The target is a DUF7716 domain-containing protein from Burkholderiales, possibly just one domain of it: MNSLTVNSYYKIDDLIEIVKNKEDRDSIYMVYVPDGTDDLSVGMQVYVGDVPDFDEDDNEVFPDFVGNNGLEVGYRRDQFQDVIDLAYRQKPTVSIDEVVECLNHYAEYDDFLDLS

The starting binder is an antibody Fv: VH: QVQLLESGGKLVKPGGSLRLSCAASGFTFDDYLMIWIRQAPGKGLEWISYITDEGNLTIYADSLMGRFTISRDNAKNSLYLQMNSLRTEDTAVYYCARGDYVTLPNGRLLYLLEHWGQGTLVTVSS VL: DIVMTQSPLSLPVTPGEPASISCRSSQSLLRSDGDTYLEWYLQKPGQSPQLLIYLVSNRASGVPDRFSGSGSGTDFTLKISRVEAEDAGVYYCMQARKLPRTFGGGTKVEIK

Here is the predicted structure of the unmutated complex.
């Protein structure tokens, strides 16, 4: 079942639940955040939007909505899914707070946080 | 011609409330993010908050401590700043600005503050 | 928040002479995209701020080529090769690396 609507704002908590339940797998999307965002926090809104096109020189061309609203790429779909899936595989009882920590760790270190 | 006109600045006692307005004309208002910036008398500029084109996302400087609310009414081409629990350190000229973006050579987007209003003075004093 | 520090506070300049303004940030303004997010603004007397430079060294539209920006990491410089009377005002650096965007304290350029 696919419950993700592309080109929509989501509270990060709700988006994590959709991805955990694999209800996003028929969608092609990118997770955008406000330009200059340091860390995600629980309850924060992110934008689930279309992936960029490419120009003749293989440069990404982002949707106008991204530029018009001062957004930047937070996570590509594959990265977002992998972090969340690994968090729940490591610790099936992982909290939303801990999943957000995993996402932030990945964004800073390009590596997965080891949950104990 | 892009025009931004702030209004509503006046003298207010500490603890009071005030709503500022920014009237926009000369462009399609609901296509742009909007920003508030302030400048205390004789001091520098301080970024305050921004709001996305449809109002879905708002961001504030931590220094406001939840006392200010940015909003917009796209049908009226207007941006607002609701200020509560005002303090003497909130005394400033308040500017609205339109966020414009440029596409960088690598395809990335950067928003810039190229269009500013003339400002409205808020004075918080006993 | 990233703290932006400017020097000097005031800079009296004779017309035709060069001017140089320093700006330092408390953290690197380099992002992973390889760009450094430093901007310069000018506020002329009685006017609203106007953008001069973005991404350290790119002049905004209509900005004369006597204005140039340089620097990297945490240290930045705005230079005016030959100051004109119309260049009088307060110059601000601003970082766009992290929210909230933050400004330096300003450098007042006065024409003698």
């Amino acid at each position: 079942m696919n419950s993700l609507t592309v080109n929509s704002y989501y509270k990060i908590d709700d988006l994590i639940e959709i991805v955990k339940n694999k209800e996003d797998r028929d969608s092609i999307y990118m997770v955008y955040v406000p330009d200059g965002t340091d860390d995600l926090s629980v309850g924060m809104q992110v934008y689930v939007g279309d992936v960029p096109d490419f120009d003749e020189d293989d440069n990404e061309v982002f949707p106008d909505f991204v530029g018009n609203n001062g957004l930047e790429v937070g996570y590509r779909r594959d990265q977002f899914q992998d972090v969340i899936d690994l968090a729940y595989r490591q610790k099936p009882t992982v909290s939303i707070d801990e999943v957000v920590e995993c996402l932030n760790h990945y964004a800073e270190y390009d590596d997965f946080l080891d949950l104990s | 011609q892009v025009q931004l006109l702030e209004s509503g600045g006046k003298l207010v006692k500490p603890g009071g409330s005030l709503r500022l307005s920014c009237a926009a004309s000369g462009f399609t208002f609901d296509d742009y993010l909007m920003i508030w910036i302030r400048q205390a008398p004789g001091k520098g500029l301080e970024w305050i908050s921004y709001i996305t084109d449809e109002g879905n996302l708002t961001i504030y400087a931590d220094s406001l401590m939840g006392r200010f609310t940015i909003s917009r009414d796209n049908a009226k081409n207007s941006l607002y700043l609701q200020m509560n629990s005002l303090r003497t350190e909130d005394t400033a000229v308040y500017y609205c600005a339109r966020g414009d973006y440029v596409t960088l050579p690598n395809g990335r987007l950067l928003y810039l503050l190229e269009h500013w209003g003339q400002g409205t003075l808020v004075t918080v004093s006993s | 928040d990233i703290v932006m520090t400017q020097s000097p506070l005031s800079l009296p300049v004779t017309p035709g002479e060069p001017a140089s303004i320093s700006c330092r940030s408390s953290q690197s303004l380099l992002r992973s995209d390889g760009d450094t997010y430093l901007e310069w603004y000018l506020q002329k007397p009685g006017q609203s701020p106007q953008l001069l430079i973005y991404l350290v060294s790119n002049r905004a539209s209509g900005v004369p080529d006597r204005f140039s920006g340089s620097g990297s990491g945490t240290d930045f410089t705005l230079k005016i090769s030959r100051v004109e009377a119309e260049d009088a005002g307060v110059y601000y650096c601003m970082q766009a690396r992290k929210l909230p965007r933050t400004f330096g304290g300003g450098t007042k350029v006065e024409i003698k």

The site centers on the target's helical stretch from Phe65 to Asn69, followed by Gly70 and Leu71. Nearby are Tyr9, Pro34 and an acidic patch of Asp35, Asp38 and Glu72. Initially, VH covers the helix and reaches Tyr9 and Pro34, while VL Arg31, Lys98 and Arg101 pair with the acids.

Binder residues are labelled VH or VL and numbered sequentially along each chain. All structures and binding effects here are computed, not measured.

When it comes to VH Tyr50 to Ser with VH Gly107 to Leu, predicted binding gets much worse. The original residues, in CDR-H2 and CDR-H3, only graze the target, and the variant has no reliable pose, so contacts explain little. The ring may support the binding loops, or the glycine may permit a tight turn.

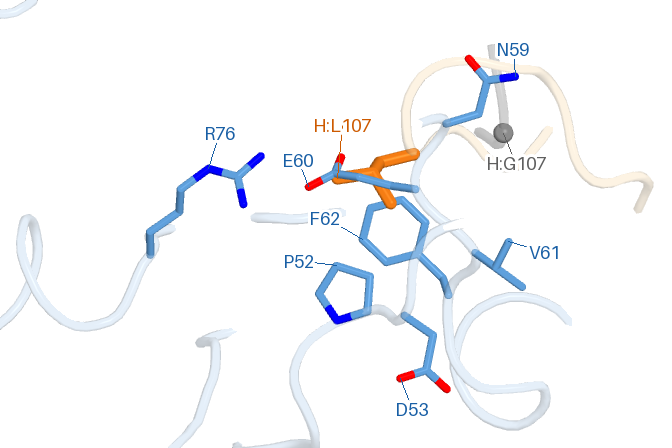
VH Gly107 to Leu, overlaid on the earlier pose near target Asn59, Glu60 and Phe62, with the old residue gray, the new orange and the target blue. These views use one predicted model apiece and draw its polar contacts as dashes; a bond that most other predictions lack is treated as absent in the text.

For predicted binding, VH Tyr101 to Phe with VL Arg31 to Val is strongly detrimental. Phenylalanine lacks the hydroxyl that hydrogen-bonds to target Asp64, and valine cannot form the salt bridges to target Asp35 and Glu72. Either loss could explain why the variant cannot be placed confidently.

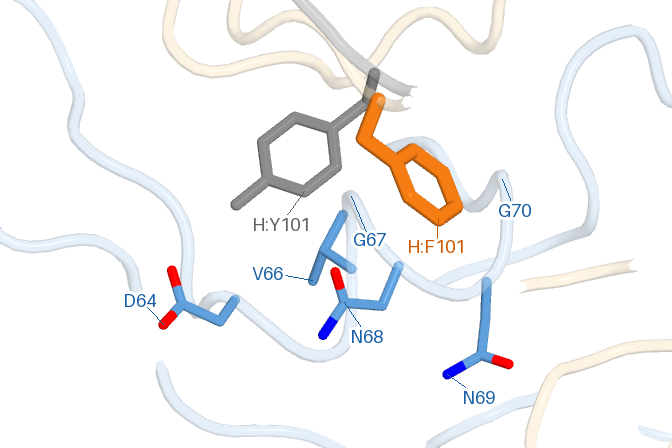
VH Tyr101 to Phe, overlaid on the earlier pose near target Asp64, Gly67 and Asn68.

What changing VH Tyr50 to Phe, Leu57 to Phe and Leu109 to Asp does to predicted binding is reduce it sharply. No dependable pose emerges. VH Leu109 normally rests against target Val66 and Gly67, where burying a charge could be costly, although the other changes may contribute.

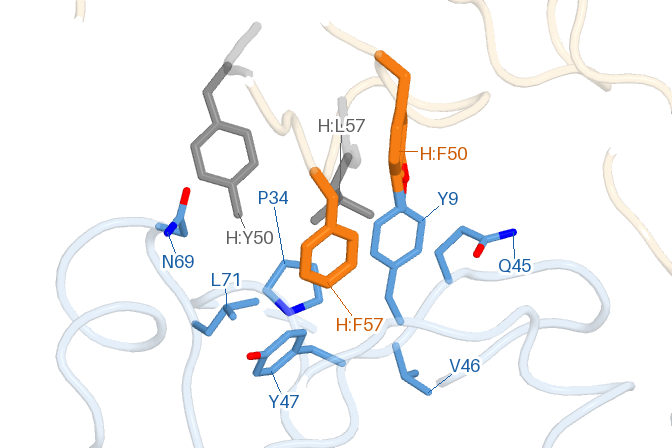
VH Leu57 to Phe and Tyr50 to Phe, near target Tyr9, Pro34 and Asn69.

With VH Asp53 to Thr and Asn56 to Glu, both in CDR-H2, predicted binding gets better. Threonine keeps the hydrogen bonding to target Asn69 and adds packing against Asn68. Glutamate stays against target Tyr9 and gains a backbone-mediated hydrogen bond with Gln45. Either gain may help, and this becomes the best design so far.

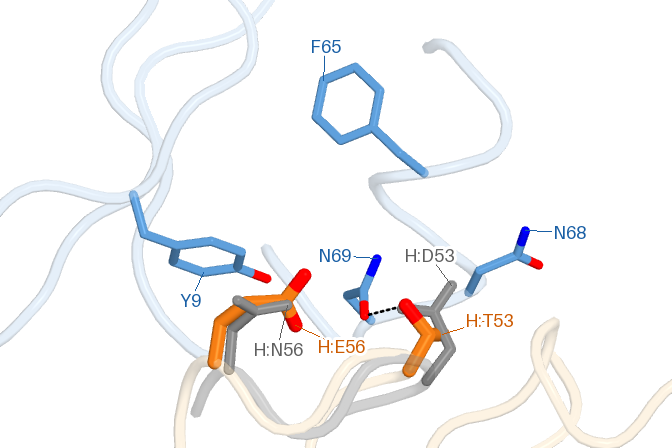
VH Asp53 to Thr and Asn56 to Glu, near target Tyr9, Asn68 and Asn69.

For modelled binding, combining VH Asp31 to Glu, Asn106 to Gly and Leu110 to Val is strongly beneficial. VH Gly106 hydrogen-bonds through its backbone to target Asn59 and Glu60, which the asparagine only brushed. VH Tyr111 gains hydrogen bonds to the target backbone at Val66 and Leu71, while VH Tyr101 loses its bond to target Asp64.

VH positions 31 and 110 make little or no contact before or after, so the combination may work by resettling CDR-H3. All three changes carry forward.

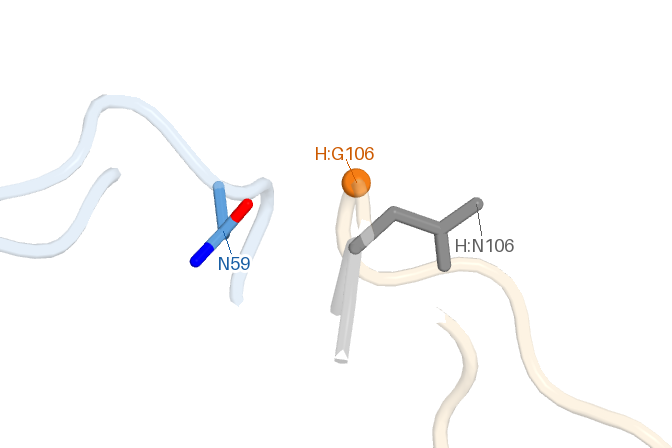
VH Asn106 to Gly, beside target Asn59.

The effect of VH Glu31 to Thr, Thr53 to Gln and Leu57 to His is to reduce predicted binding greatly. The variant's placement is uncertain. Glutamine may be too long for the spot threonine fills against target Asn68 and Asn69, but its effect is not isolated.

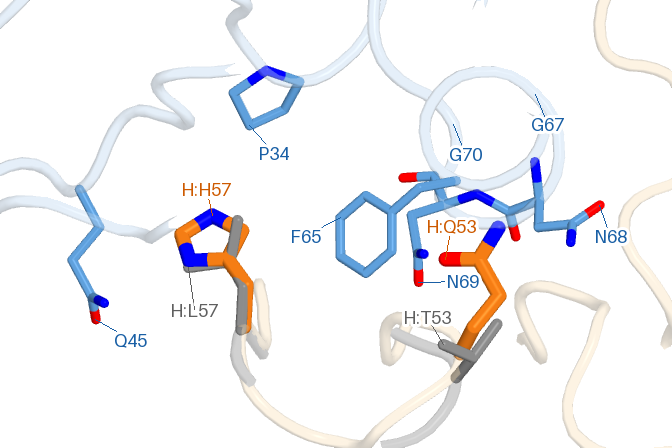
VH Thr53 to Gln and Leu57 to His, overlaid on the earlier pose near target Pro34, Asn68 and Asn69.

When it comes to reverting VH Glu56 to Asn and Gly106 to Asn, predicted binding stays about where it was. VH Asn56 still meets target Tyr9. The glycine's hydrogen bonds disappear, but the backbone of VH Pro105 picks up target Asn59, perhaps compensating. Neither VH Glu56 nor Gly106 therefore looks essential to the earlier gains, though both remain in the best design so far.

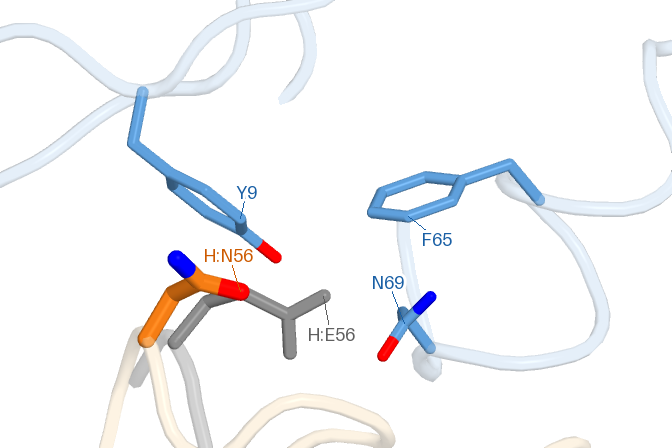
VH Glu56 to Asn, near target Tyr9, Phe65 and Asn69.

For predicted binding, VH Glu56 to Phe with Tyr111 to Ile is very harmful. The tyrosine lies against target Asp35, Gly67, Gly70 and Leu71 and hydrogen-bonds to the backbone, whereas isoleucine retains only Gly70. VH Phe56 still reaches target Tyr9, so losing the tyrosine is the likelier cause.

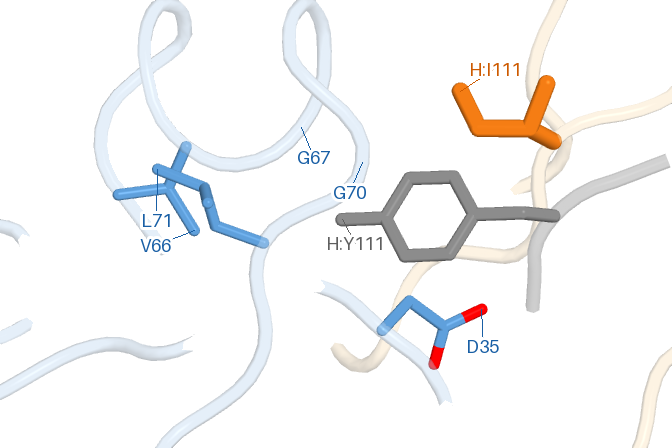
VH Tyr111 to Ile, near target Asp35, Val66, Gly70 and Leu71.

What VH Thr52 to His, VH Gly107 to Tyr and VL Arg31 to Ser do to computed binding is weaken it severely. No trustworthy pose remains. Histidine may crowd target Asn69, tyrosine may strain CDR-H3, and serine offers no charge to the acidic patch.

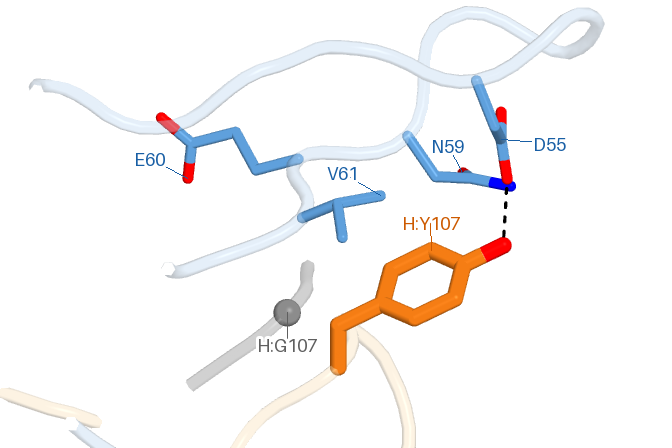
VH Gly107 to Tyr, near target Asn59, Glu60 and Val61.

With VH Tyr32 to Phe and Tyr101 to Thr, predicted binding gets much worse. Threonine gains a hydrogen bond to the backbone of target Gly67. However, VH position 32 loses its faint touch on target Asn68, and backbone hydrogen bonds vanish between VH Leu33 and target Asn68, and between VH Gly106 and target Asn59 and Glu60. These losses seem to outweigh the local gain.

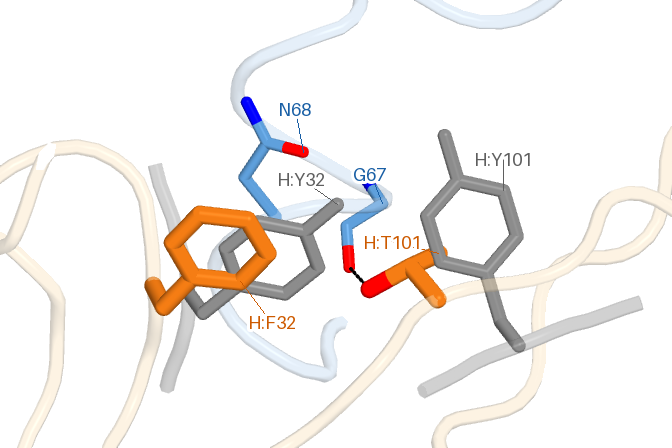
VH Tyr101 to Thr and Tyr32 to Phe, near target Gly67 and Asn68.

For modelled binding, the set of VH Thr52 to Phe, Gly106 to Asn and Tyr111 to Phe is strongly detrimental. VH Phe52 widens its packing from target Asn69 to Tyr9 and Leu71, but VH Phe111 retains only target Gly70. Since VH Asn106 was tolerated earlier, suspicion falls on the missing tyrosine hydroxyl, though bulk at VH position 52 could also hurt.

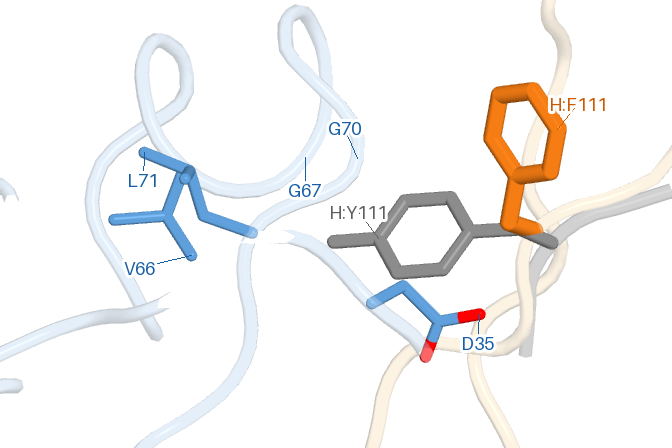
VH Tyr111 to Phe, near target Val66, Gly70 and Leu71.

The effect of VH Thr53 to Arg with Tyr101 to Phe is a large drop in predicted binding. The complex cannot be modelled reliably. Arginine may fit poorly against target Asn68 and Asn69, while phenylalanine removes a polar group near Gly67.

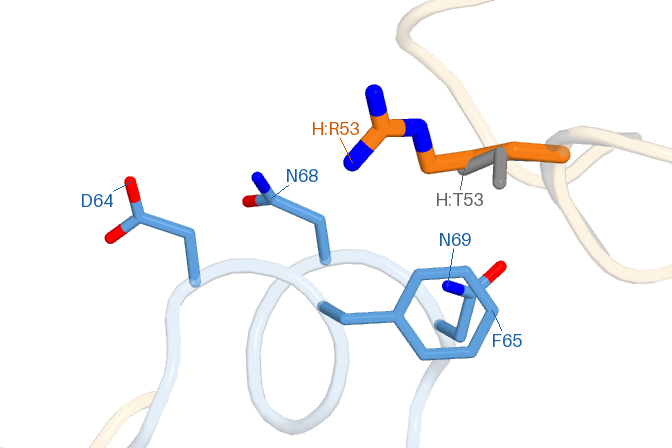
VH Thr53 to Arg, near target Asp64, Asn68 and Asn69.

When it comes to VH Leu57 to Gln with VL Ala96 to Val, predicted binding stays roughly level. Glutamine keeps target Tyr9, adds Pro34 and hydrogen-bonds to the Gln45 backbone, while VL position 96 still only skims target Asp35. New polar contacts may merely repay the cost of shedding water. Neither change is kept.

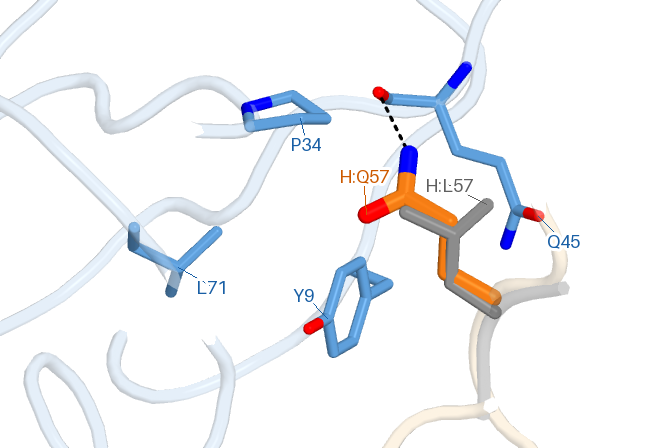
VH Leu57 to Gln, near target Tyr9, Pro34 and Gln45.

For predicted binding, combining VH Tyr32 to Phe, VH Leu109 to Met and VL Arg31 to Leu is very damaging. Methionine keeps target Phe62 but trades Val66 for Gly67, and VH Gly106 loses its hydrogen bonds. VL Leu31 gives up the salt bridges to target Asp35 and Glu72, a plausible major cost.

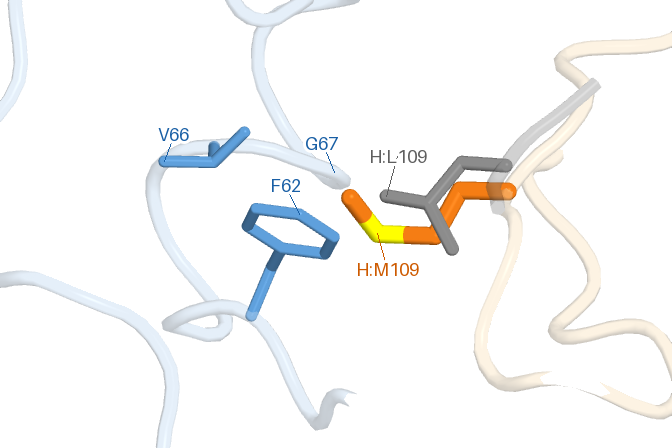
VH Leu109 to Met, near target Phe62, Val66 and Gly67.

What VH Tyr50 to Gln, VH Tyr101 to His and VL Arg97 to His do to predicted binding is improve it. VH His101 keeps the packing against target Gly67 and adds a hydrogen bond to its backbone. VH Gln50 has no lasting contact, and VL His97 only brushes target Gly36. Elsewhere, VH Leu57 regains target Pro34, and VL Arg101 bonds to the backbone of target Asp35.

VH Thr101 also bonded to target Gly67 in a much poorer variant, so that bond alone does not ensure a gain. All three changes carry forward.

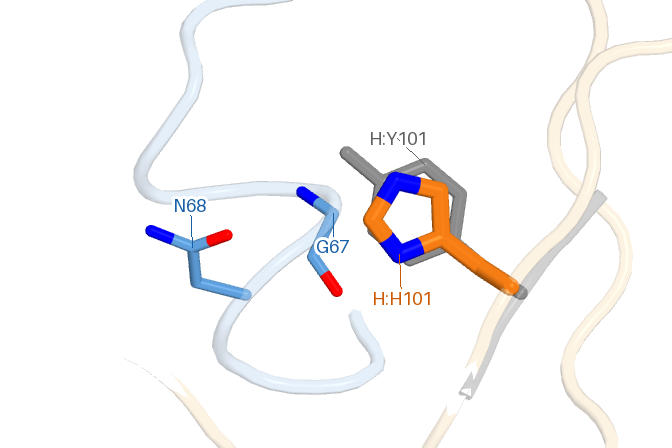
VH Tyr101 to His, near target Gly67 and Asn68.

With VH Thr53 to Asn, VH Glu56 to Asp and VL His97 to Arg, predicted binding gets worse. Asparagine preserves the hydrogen bonding to target Asn69 but loses the packing against Asn68. The other positions keep their contacts, which suggests that threonine's branched shape matters.

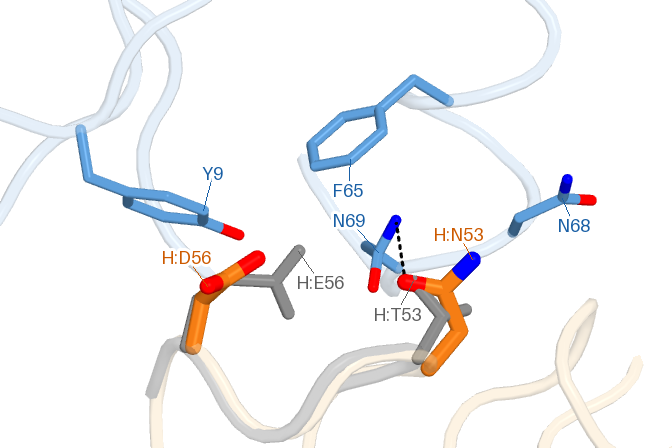
VH Thr53 to Asn and Glu56 to Asp, near target Tyr9, Asn68 and Asn69.

The best design overall carries VH Glu31, Gln50, Thr53, Glu56, His101, Gly106 and Val110, plus VL His97. Its interface is confidently modelled, and it is predicted to bind far better than the start: VH: QVQLLESGGKLVKPGGSLRLSCAASGFTFDEYLMIWIRQAPGKGLEWISQITTEGELTIYADSLMGRFTISRDNAKNSLYLQMNSLRTEDTAVYYCARGDHVTLPGGRLVYLLEHWGQGTLVTVSS VL: DIVMTQSPLSLPVTPGEPASISCRSSQSLLRSDGDTYLEWYLQKPGQSPQLLIYLVSNRASGVPDRFSGSGSGTDFTLKISRVEAEDAGVYYCMQAHKLPRTFGGGTKVEIK

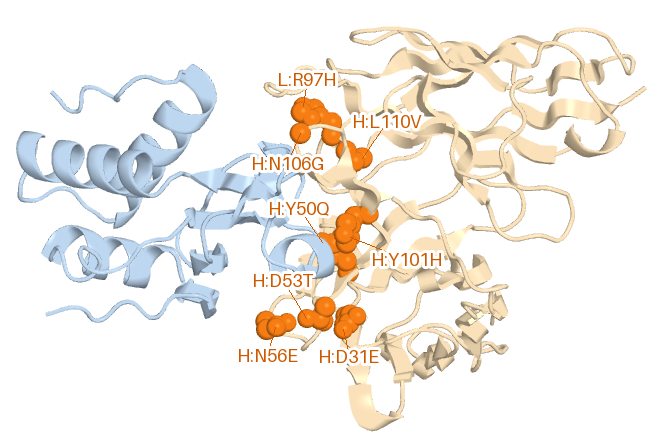
The final complex, with the target pale blue, the binder pale orange and changed side chains as orange spheres.

The predictions favor a binder that hydrogen-bonds along the target's helix and brings positive charge to its acidic patch, although grouped changes make each residue preference an inference. At the helix, they favor compact threonines at VH 52 and 53, the backbone of VH Leu33 against target Asn68, histidine at VH 101, and a tyrosine at VH 111 whose hydroxyl reaches the target backbone. VH Leu109 supplies nonpolar packing against target Phe62 and Val66. VL Arg31, Lys98 and Arg101 match the acids, while VL Leu99 holds the backbone of target Gly36. VH 56 and 57 allow some variation.

The changes to avoid are those that accompany large predicted losses: bulk at VH 52, 53 or 107, phenylalanine at VH 101, negative charge at VH 109, and replacement of VH Tyr111 or VL Arg31.